How does a small helical protein grip a surface where greasy side chains sit right beside charged ones? That is the problem posed by this site on a YlxR family protein from a Desulfobacteraceae bacterium. Nothing here is measured: the structures are predictions, and each effect on binding is a computed judgment of the interface.

Target sequence: MASRKRHIPERTCIGCGAKQSKNELIRLVVDSGGLVVRDDWGKGRGAYVCPNNSCWKGLEKEHILRKAFGREGPIALHSELQGITWGNGNNEIEKRLF

Starting binder: PSAENRRLAERVMWILFRVGLNSKSFMAQQDMVLGILRLKRAKSDRELKEIMRHVRRDLLRAAKDPDVRSYANEALKIVDEVLNQ

This is the structural model for those sequences.
Amino acid sequence: MASRKRHIPERTCIGCGAKQSKNELIRLVVDSGGLVVRDDWGKGRGAYVCPNNSCWKGLEKEHILRKAFGREGPIALHSELQGITWGNGNNEIEKRLF
Amino acid sequence: PSAENRRLAERVMWILFRVGLNSKSFMAQQDMVLGILRLKRAKSDRELKEIMRHVRRDLLRAAKDPDVRSYANEALKIVDEVLNQ
Repeated sequence: MASRKRHIPERTCIGCGAKQSKNELIRLVVDSGGLVVRDDWGKGRGAYVCPNNSCWKGLEKEHILRKAFGREGPIALHSELQGITWGNGNNEIEKRLF
Repeated sequence: PSAENRRLAERVMWILFRVGLNSKSFMAQQDMVLGILRLKRAKSDRELKEIMRHVRRDLLRAAKDPDVRSYANEALKIVDEVLNQ
């Protein structure tokens, strides 16, 4: 009897092309300097990516970001979004953060 | 930020680290890293409170995971202390 009570818009992952509910994806925006940052609720042109390593690693490719944001100048992930790996007992992540 | 708020932010940063370390969720891990880096770089009490509002939302989401719920709730108490100033 009960149908879905809420409908969450879908977005396409810029890494793998899969469509998922917006709530299952990470939202990214580009700032005026061409740095891509995470922004869940901000204004501006947004792109979405699956929360997994393979889709995230694809964002190292500048052409993927240029296409996603419609931008021809230099564009890259902000360093705060790069290169952090958890869960293997390595103290490297603590040193990078503190 | 004030000396008190720097100390509270540092306490939150360490708890966020424990949440990230103990979570299996990529999103929660990314949330915690972002929170730590932004708290570390906050230049004023106003900026710190803005960051804490985002961190609060991320911690509420993380608290749905029982593996990290107690850490997330501990951090939420401190975050709420800062936001209620």

The 85-residue minibinder makes most of its contacts through helix 2. Replacements are always in the binder, and each variant is compared with the parent sequence, the best design so far.

The first variant is F26A+V33N, in helix 2. Phe26 lies against the target's Ile26, Pro51, Asn52, Asn53 and Trp56, and Val33 against its Ile84, Trp86 and Leu97. The modelled interaction gets weaker, and the binder cannot be reliably placed. Lost nonpolar contact at either position could be responsible.

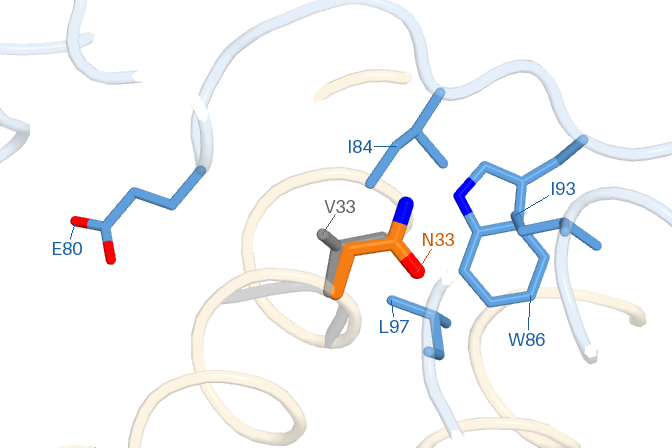
V33N overlaid on the parent's pose near target Ile84, Trp86 and Leu97, with the old side chain gray, the new one orange and target residues blue. Dashes in these pictures mark polar contacts in a single prediction; some don't hold up in repeat predictions, and the text doesn't count them.

R57T replaces a helix 3 arginine that only grazes the target's Asp40. It is predicted to be tolerated. Threonine touches the target's Trp41, apparently trading one minor contact for another, and is not kept.

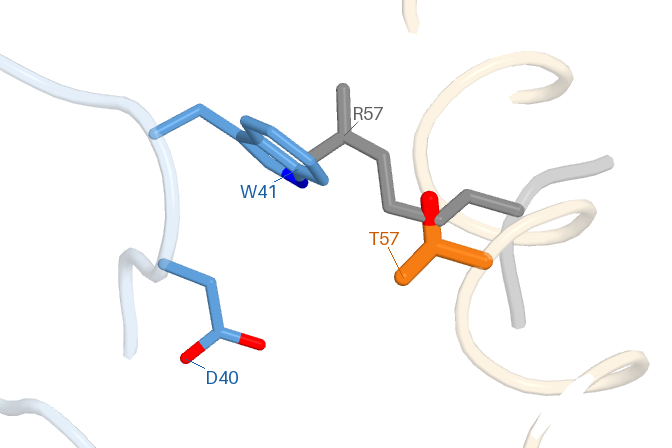
R57T beside target Asp40 and Trp41.

V33N+K40R changes Val33 again, along with Lys40, which hydrogen-bonds to the backbone of target Leu97. The pair is predicted to impair binding, leaving the pose uncertain. Asparagine is a suspect, since its amide would face largely nonpolar neighbours, but it is never tested alone.

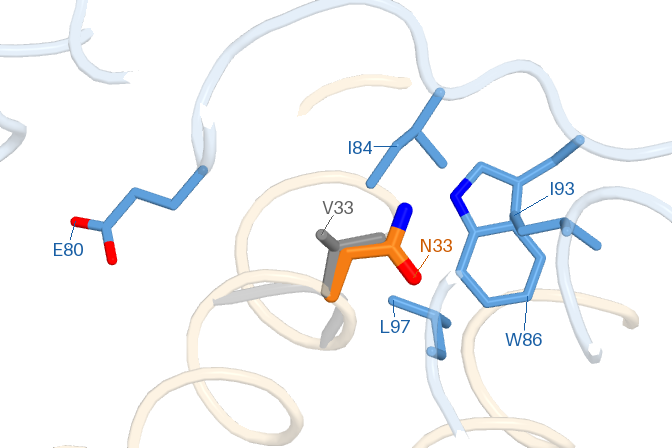
V33N superimposed on the parent's pose, with target Ile84, Trp86 and Leu97.

V33L+L34G enlarges Val33 and removes the side chain of Leu34, which rests on the target's Arg38 and Glu80. This is predicted to weaken binding, and no dependable arrangement emerges. Leucine may crowd its neighbours, or flexible glycine may loosen the helix.

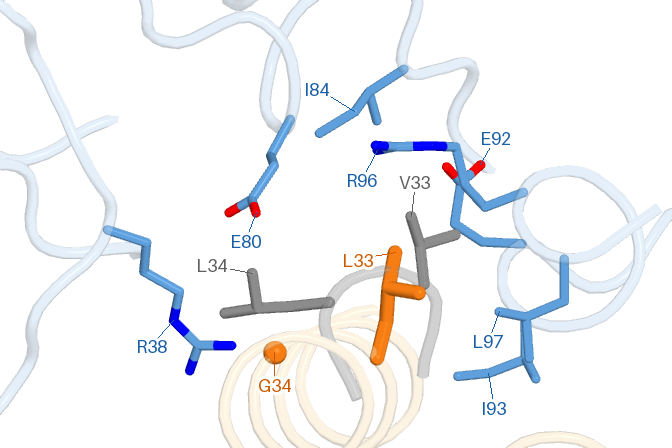
V33L+L34G among target Arg38, Glu80, Ile84 and Leu97.

In Q29K, a helix 2 glutamine leaning on the target's Trp86 becomes lysine. The replacement is predicted to be damaging. With no trustworthy pose to inspect, one can only guess that a charge sits poorly here.

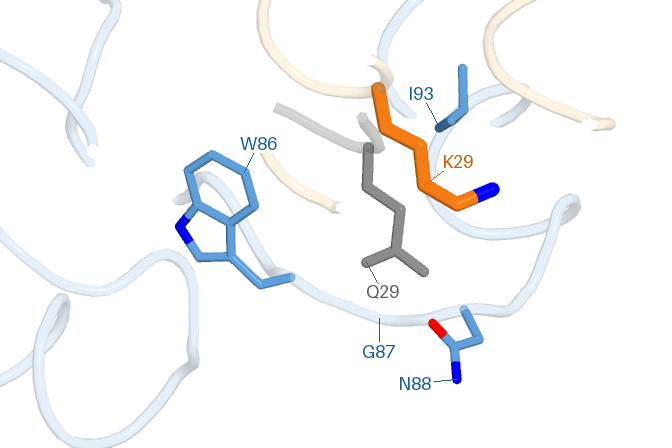
Q29K near target Trp86 and Ile93.

V33E+R41N puts an acid in Val33's nonpolar surroundings and replaces Arg41, which forms a salt bridge with target Glu80. The modelled interaction weakens and its geometry becomes unclear. Burying a carboxylate and losing an ion pair are both plausible costs.

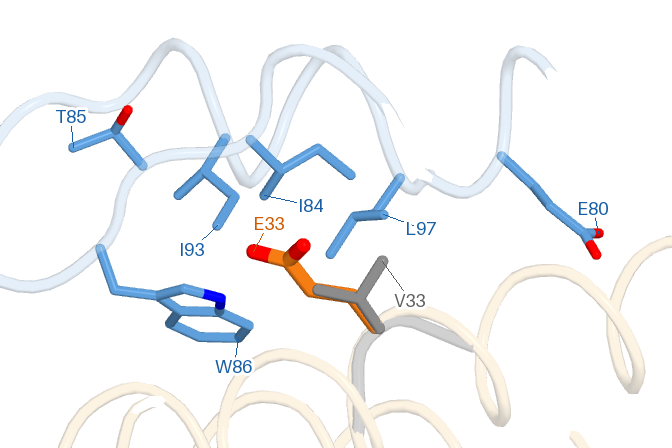
V33E laid onto the parent's pose near target Glu80, Ile84 and Trp86.

F17L+R38F alters two helices. Phe17, in helix 1, contacts the target's Trp86, Ile93, Glu94, Leu97 and Phe98, while binder Arg38, in helix 2, pairs with target Glu80 and hydrogen-bonds to the backbone of target Arg38. The variant is predicted to impair binding and finds no convincing placement. Either the smaller side chain at 17 or the lost polar bonds could explain that.

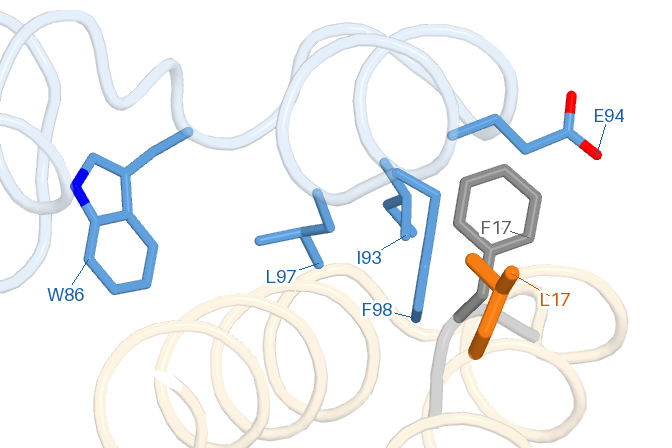
F17L with target Trp86, Ile93, Leu97 and Phe98.

F17M+R61E swaps that same ring for methionine and reverses the charge of Arg61, in helix 3 near the target's Arg38. The modelled interaction gets weaker, with the pose unresolved. Any relief of repulsion may be outweighed by losing the flat aromatic surface.

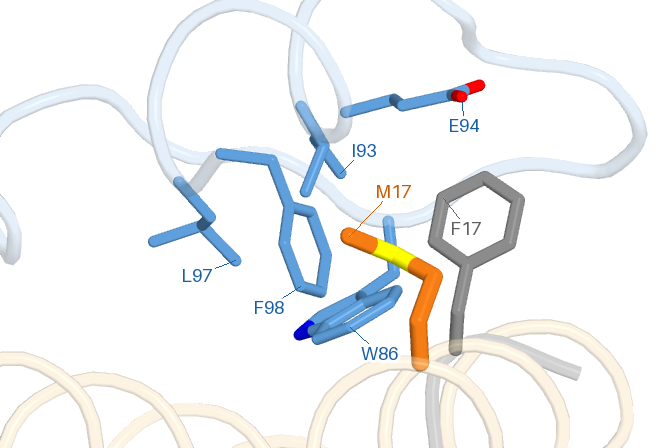
F17M facing target Ile93, Glu94, Leu97 and Phe98.

F26H+Q30F replaces Phe26, by the target's Pro51 loop, and Gln30, which touches target Trp56. The pair is predicted to strengthen binding greatly. Phe30 nestles among the target's Ile26, Arg38, Trp56, Leu81, Ile84 and Trp86. His26 hydrogen-bonds to the backbone of target Pro51 and, through its own backbone, to target Trp86. Filling a mostly hydrophobic pocket and securing its rim probably both help, though their shares are unknown. This becomes the parent sequence.

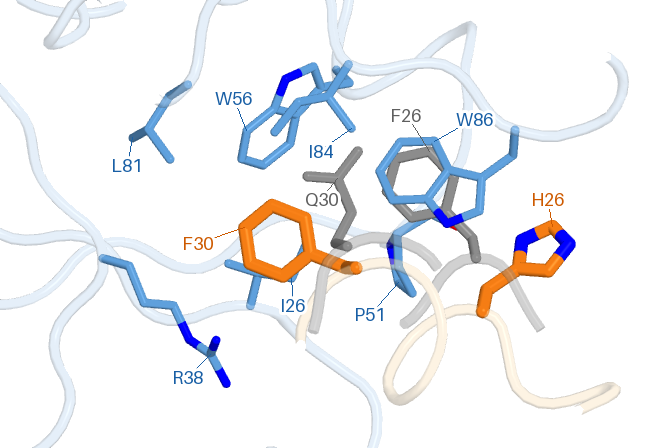
F26H+Q30F with target Pro51, Trp56, Leu81, Ile84 and Trp86.

M27K puts a charge where Met27, in helix 2, meets the target's Leu25 and Ile26. It is predicted to weaken binding. Lysine hydrogen-bonds to the target backbone at Asn23 and Leu25, but leaves Ile26 and approaches target Arg38, where repulsion may outweigh those bonds.

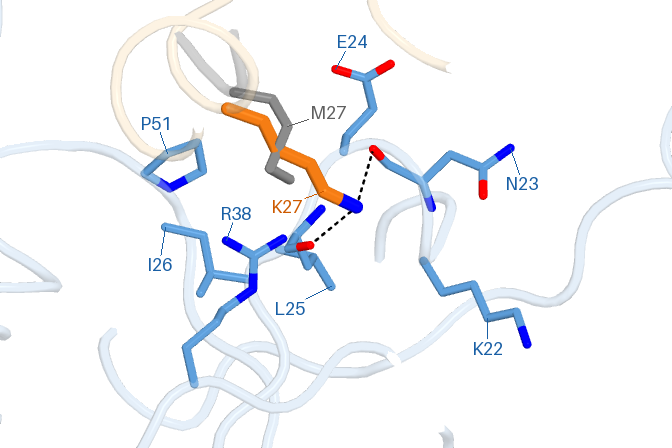
M27K near target Asn23, Leu25, Ile26 and Arg38.

Q29M+F30M substitutes methionine for both Gln29, on target Trp86, and the pocket-filling Phe30. The combination is predicted to be damaging. Met29 turns to the target's Gly89 and Ile93, Met30 misses its Leu81 and Ile84, and binder His26 loses its hydrogen bonds. A looser fit in and around the pocket seems likely.

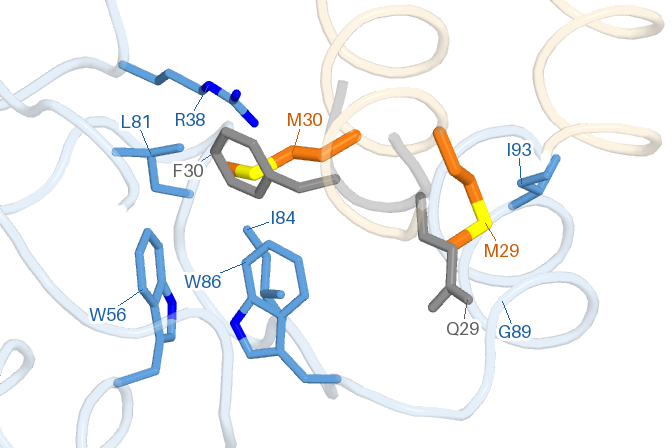
Q29M+F30M among target Trp56, Trp86, Gly89 and Ile93.

H26F+F30V restores phenylalanine beside target Pro51 and puts valine in Phe30's pocket. The modelled interaction grows weaker. Phe26 recovers most of its earlier contacts without histidine's hydrogen bonds, and Val30 reaches only the target's Trp56 and Ile84, probably leaving space unfilled.

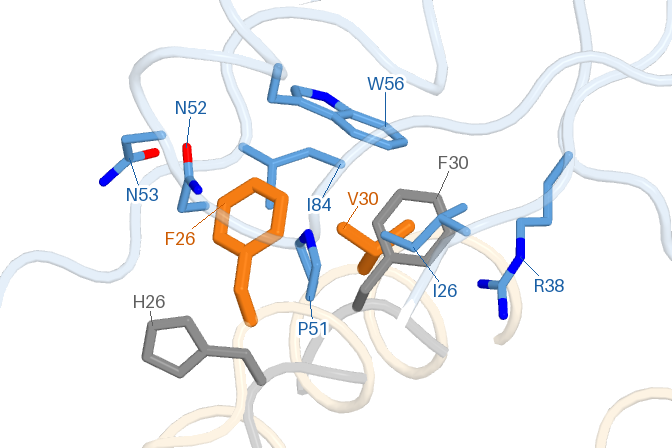
H26F+F30V with target Pro51, Asn52, Trp56 and Ile84.

F30L+L37F changes the pocket residue together with Leu37, which touches target Arg96 from helix 2. This is predicted to be tolerated, and the parent sequence stays. Leu30 retains the target's Ile26, Arg38, Ile84 and Trp86, while Phe37 meets its Glu80 and Leu97. Leucine may be an adequate filler, or the new ring may compensate.

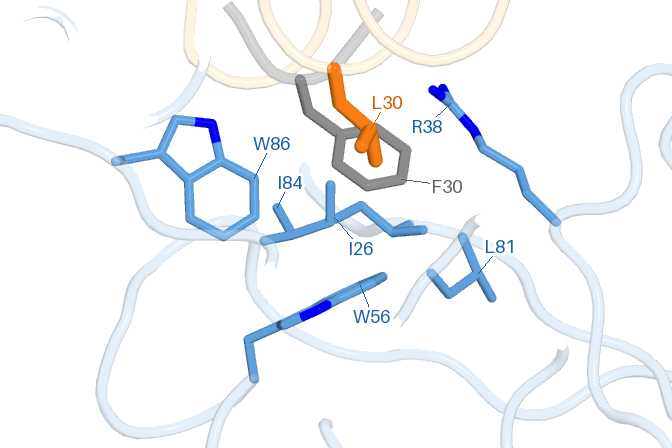
F30L surrounded by target Ile26, Trp56, Ile84 and Trp86.

F30D exchanges the ring between the target's Trp56 and Trp86 for aspartate. It is predicted to impair binding severely, and the binder has no settled position. A short, charged side chain would presumably shed water at great cost while filling little of the pocket.

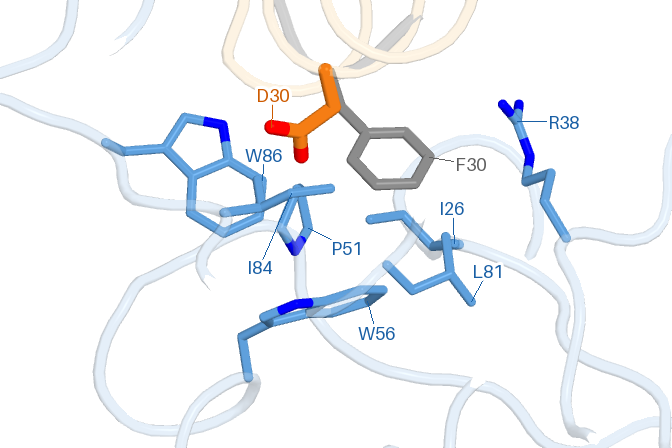
F30D overlaid on the parent's pose among target Trp56, Leu81 and Trp86.

With M27L, leucine takes methionine's place against the target's Leu25 and Ile26. The modelled interaction is essentially unchanged, so methionine stays. Leu27 touches target Glu24 and Ile26, suggesting that another similarly sized nonpolar residue can serve.

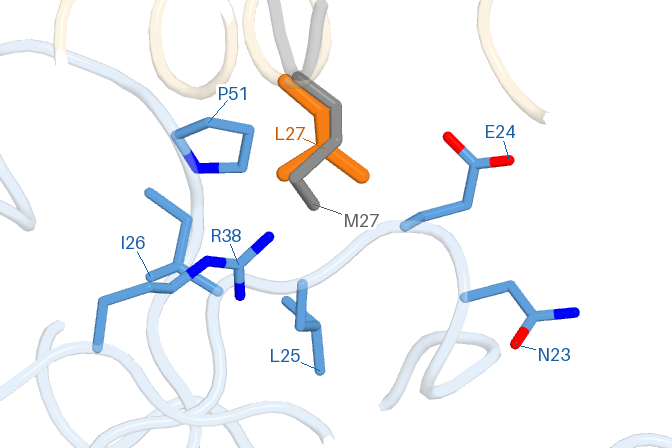
M27L beside target Glu24, Leu25 and Ile26.

M27W+L34V enlarges that methionine and shortens Leu34, which lies on the target's Arg38 and Glu80. The modelled interaction gets much weaker. The binder shifts as Trp27 reaches the target's pocket residues Trp56, Ile84 and Trp86. Val34 makes no lasting contact, and His26 loses its hydrogen bonds. The bulky indole may be prying the helix out of position, although valine could contribute.

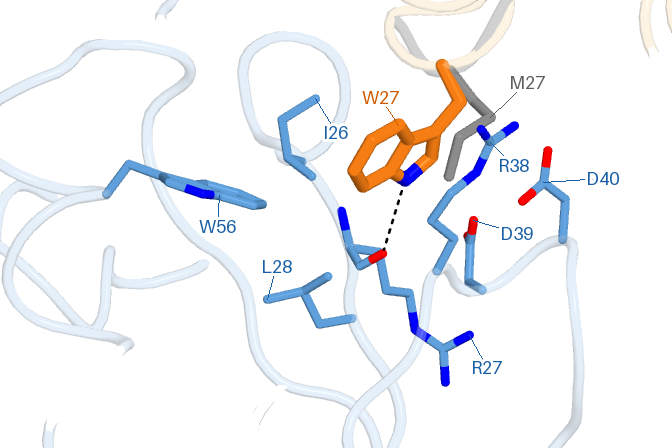
M27W near target Ile26, Arg38 and Trp56, with the parent binder laid onto the variant's pose.

L21K+L37R makes two leucines basic: Leu21 of helix 1, which now just brushes target Asn90, and Leu37, against target Arg96. The variant is predicted to improve binding. Arg37 hydrogen-bonds to the target backbone at Glu80 and Gln82, despite the like charge of Arg96, while Lys21 only skims target Ile93. The new bonds offer a plausible reason, but neither replacement is tested alone. Both are carried forward.

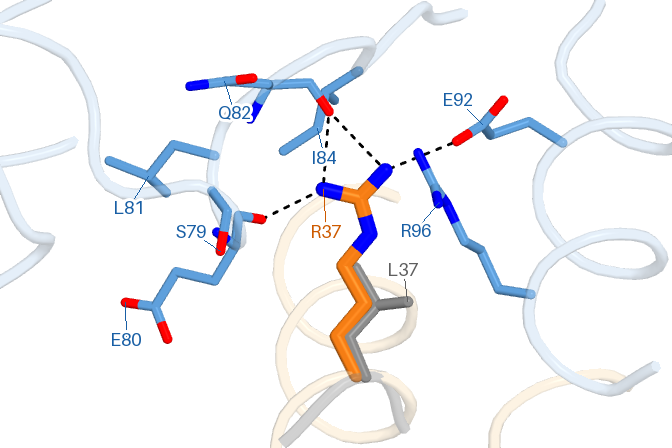
L37R with target Glu80, Gln82 and Arg96.

K21R+L34F changes the lightly engaged Lys21 and Leu34, still on the target's Arg38 and Glu80. It is predicted to weaken binding. Arg21 hardly reaches target Trp86, whereas Phe34 extends to the target's Trp56, Leu81 and Ile84. Binder Phe30 picks up the target's Pro51 loop and His26 loses its hydrogen bonds, suggesting two rings competing for one pocket.

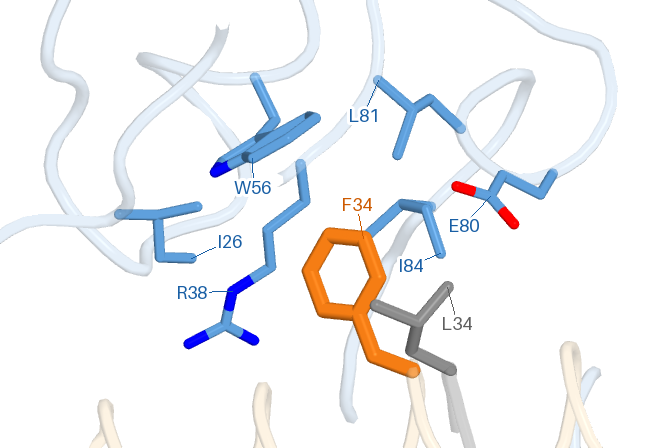
L34F among target Arg38, Trp56, Leu81 and Ile84.

L34I moves the branch point of that same leucine beside the target's Arg38 and Glu80. The replacement is predicted to be advantageous and is kept. Ile34 has the same partners, so its own contacts do not explain the gain. A subtle adjustment may matter, as binder Phe17 regains target Phe98 and binder Arg38 hydrogen-bonds to the backbone of target Arg38, despite their like charges.

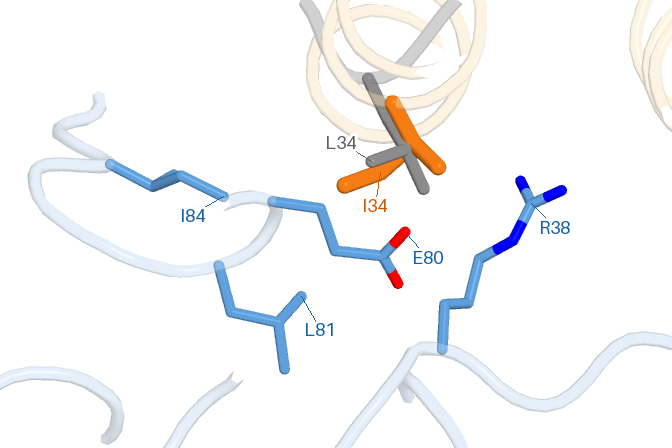
L34I next to target Arg38 and Glu80.

The best design overall is L21K+F26H+Q30F+L34I+L37R, whose modelled interaction is far stronger than the starting binder's, with a confidently predicted interface.

Final binder: PSAENRRLAERVMWILFRVGKNSKSHMAQFDMVIGIRRLKRAKSDRELKEIMRHVRRDLLRAAKDPDVRSYANEALKIVDEVLNQ

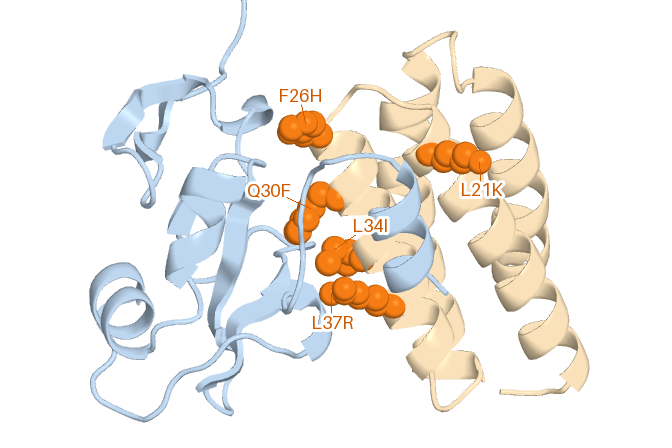
The final complex, with the target pale blue, the binder pale orange and side chains that differ from the start as orange spheres.

The predictions favor a binder whose helix 2 fills the target's Trp56 and Trp86 pocket with a large hydrophobe at position 30, preferably phenylalanine, alongside a hydrogen-bonding histidine at 26. Around these, they favor methionine or leucine at 27, glutamine at 29 and isoleucine at 34. Binder Phe17 and Val33 cover the target's Leu97 region and seem worth keeping, though they are only ever changed in pairs with other positions.

At the edges, the preferred design is polar. Its Arg37 bonds to target backbone, its Lys21 pairs with target Glu94, its Arg38 with target Asp40 and Glu80, and its Asp31 and Asp58 with target Arg38. The predictions argue against aspartate at 30 and lysine at 27 or 29. Less directly, they also discourage polar residues at 33, very small ones at 26 or 34, and bulky rings at 27 or 34 that intrude on the pocket already filled from position 30.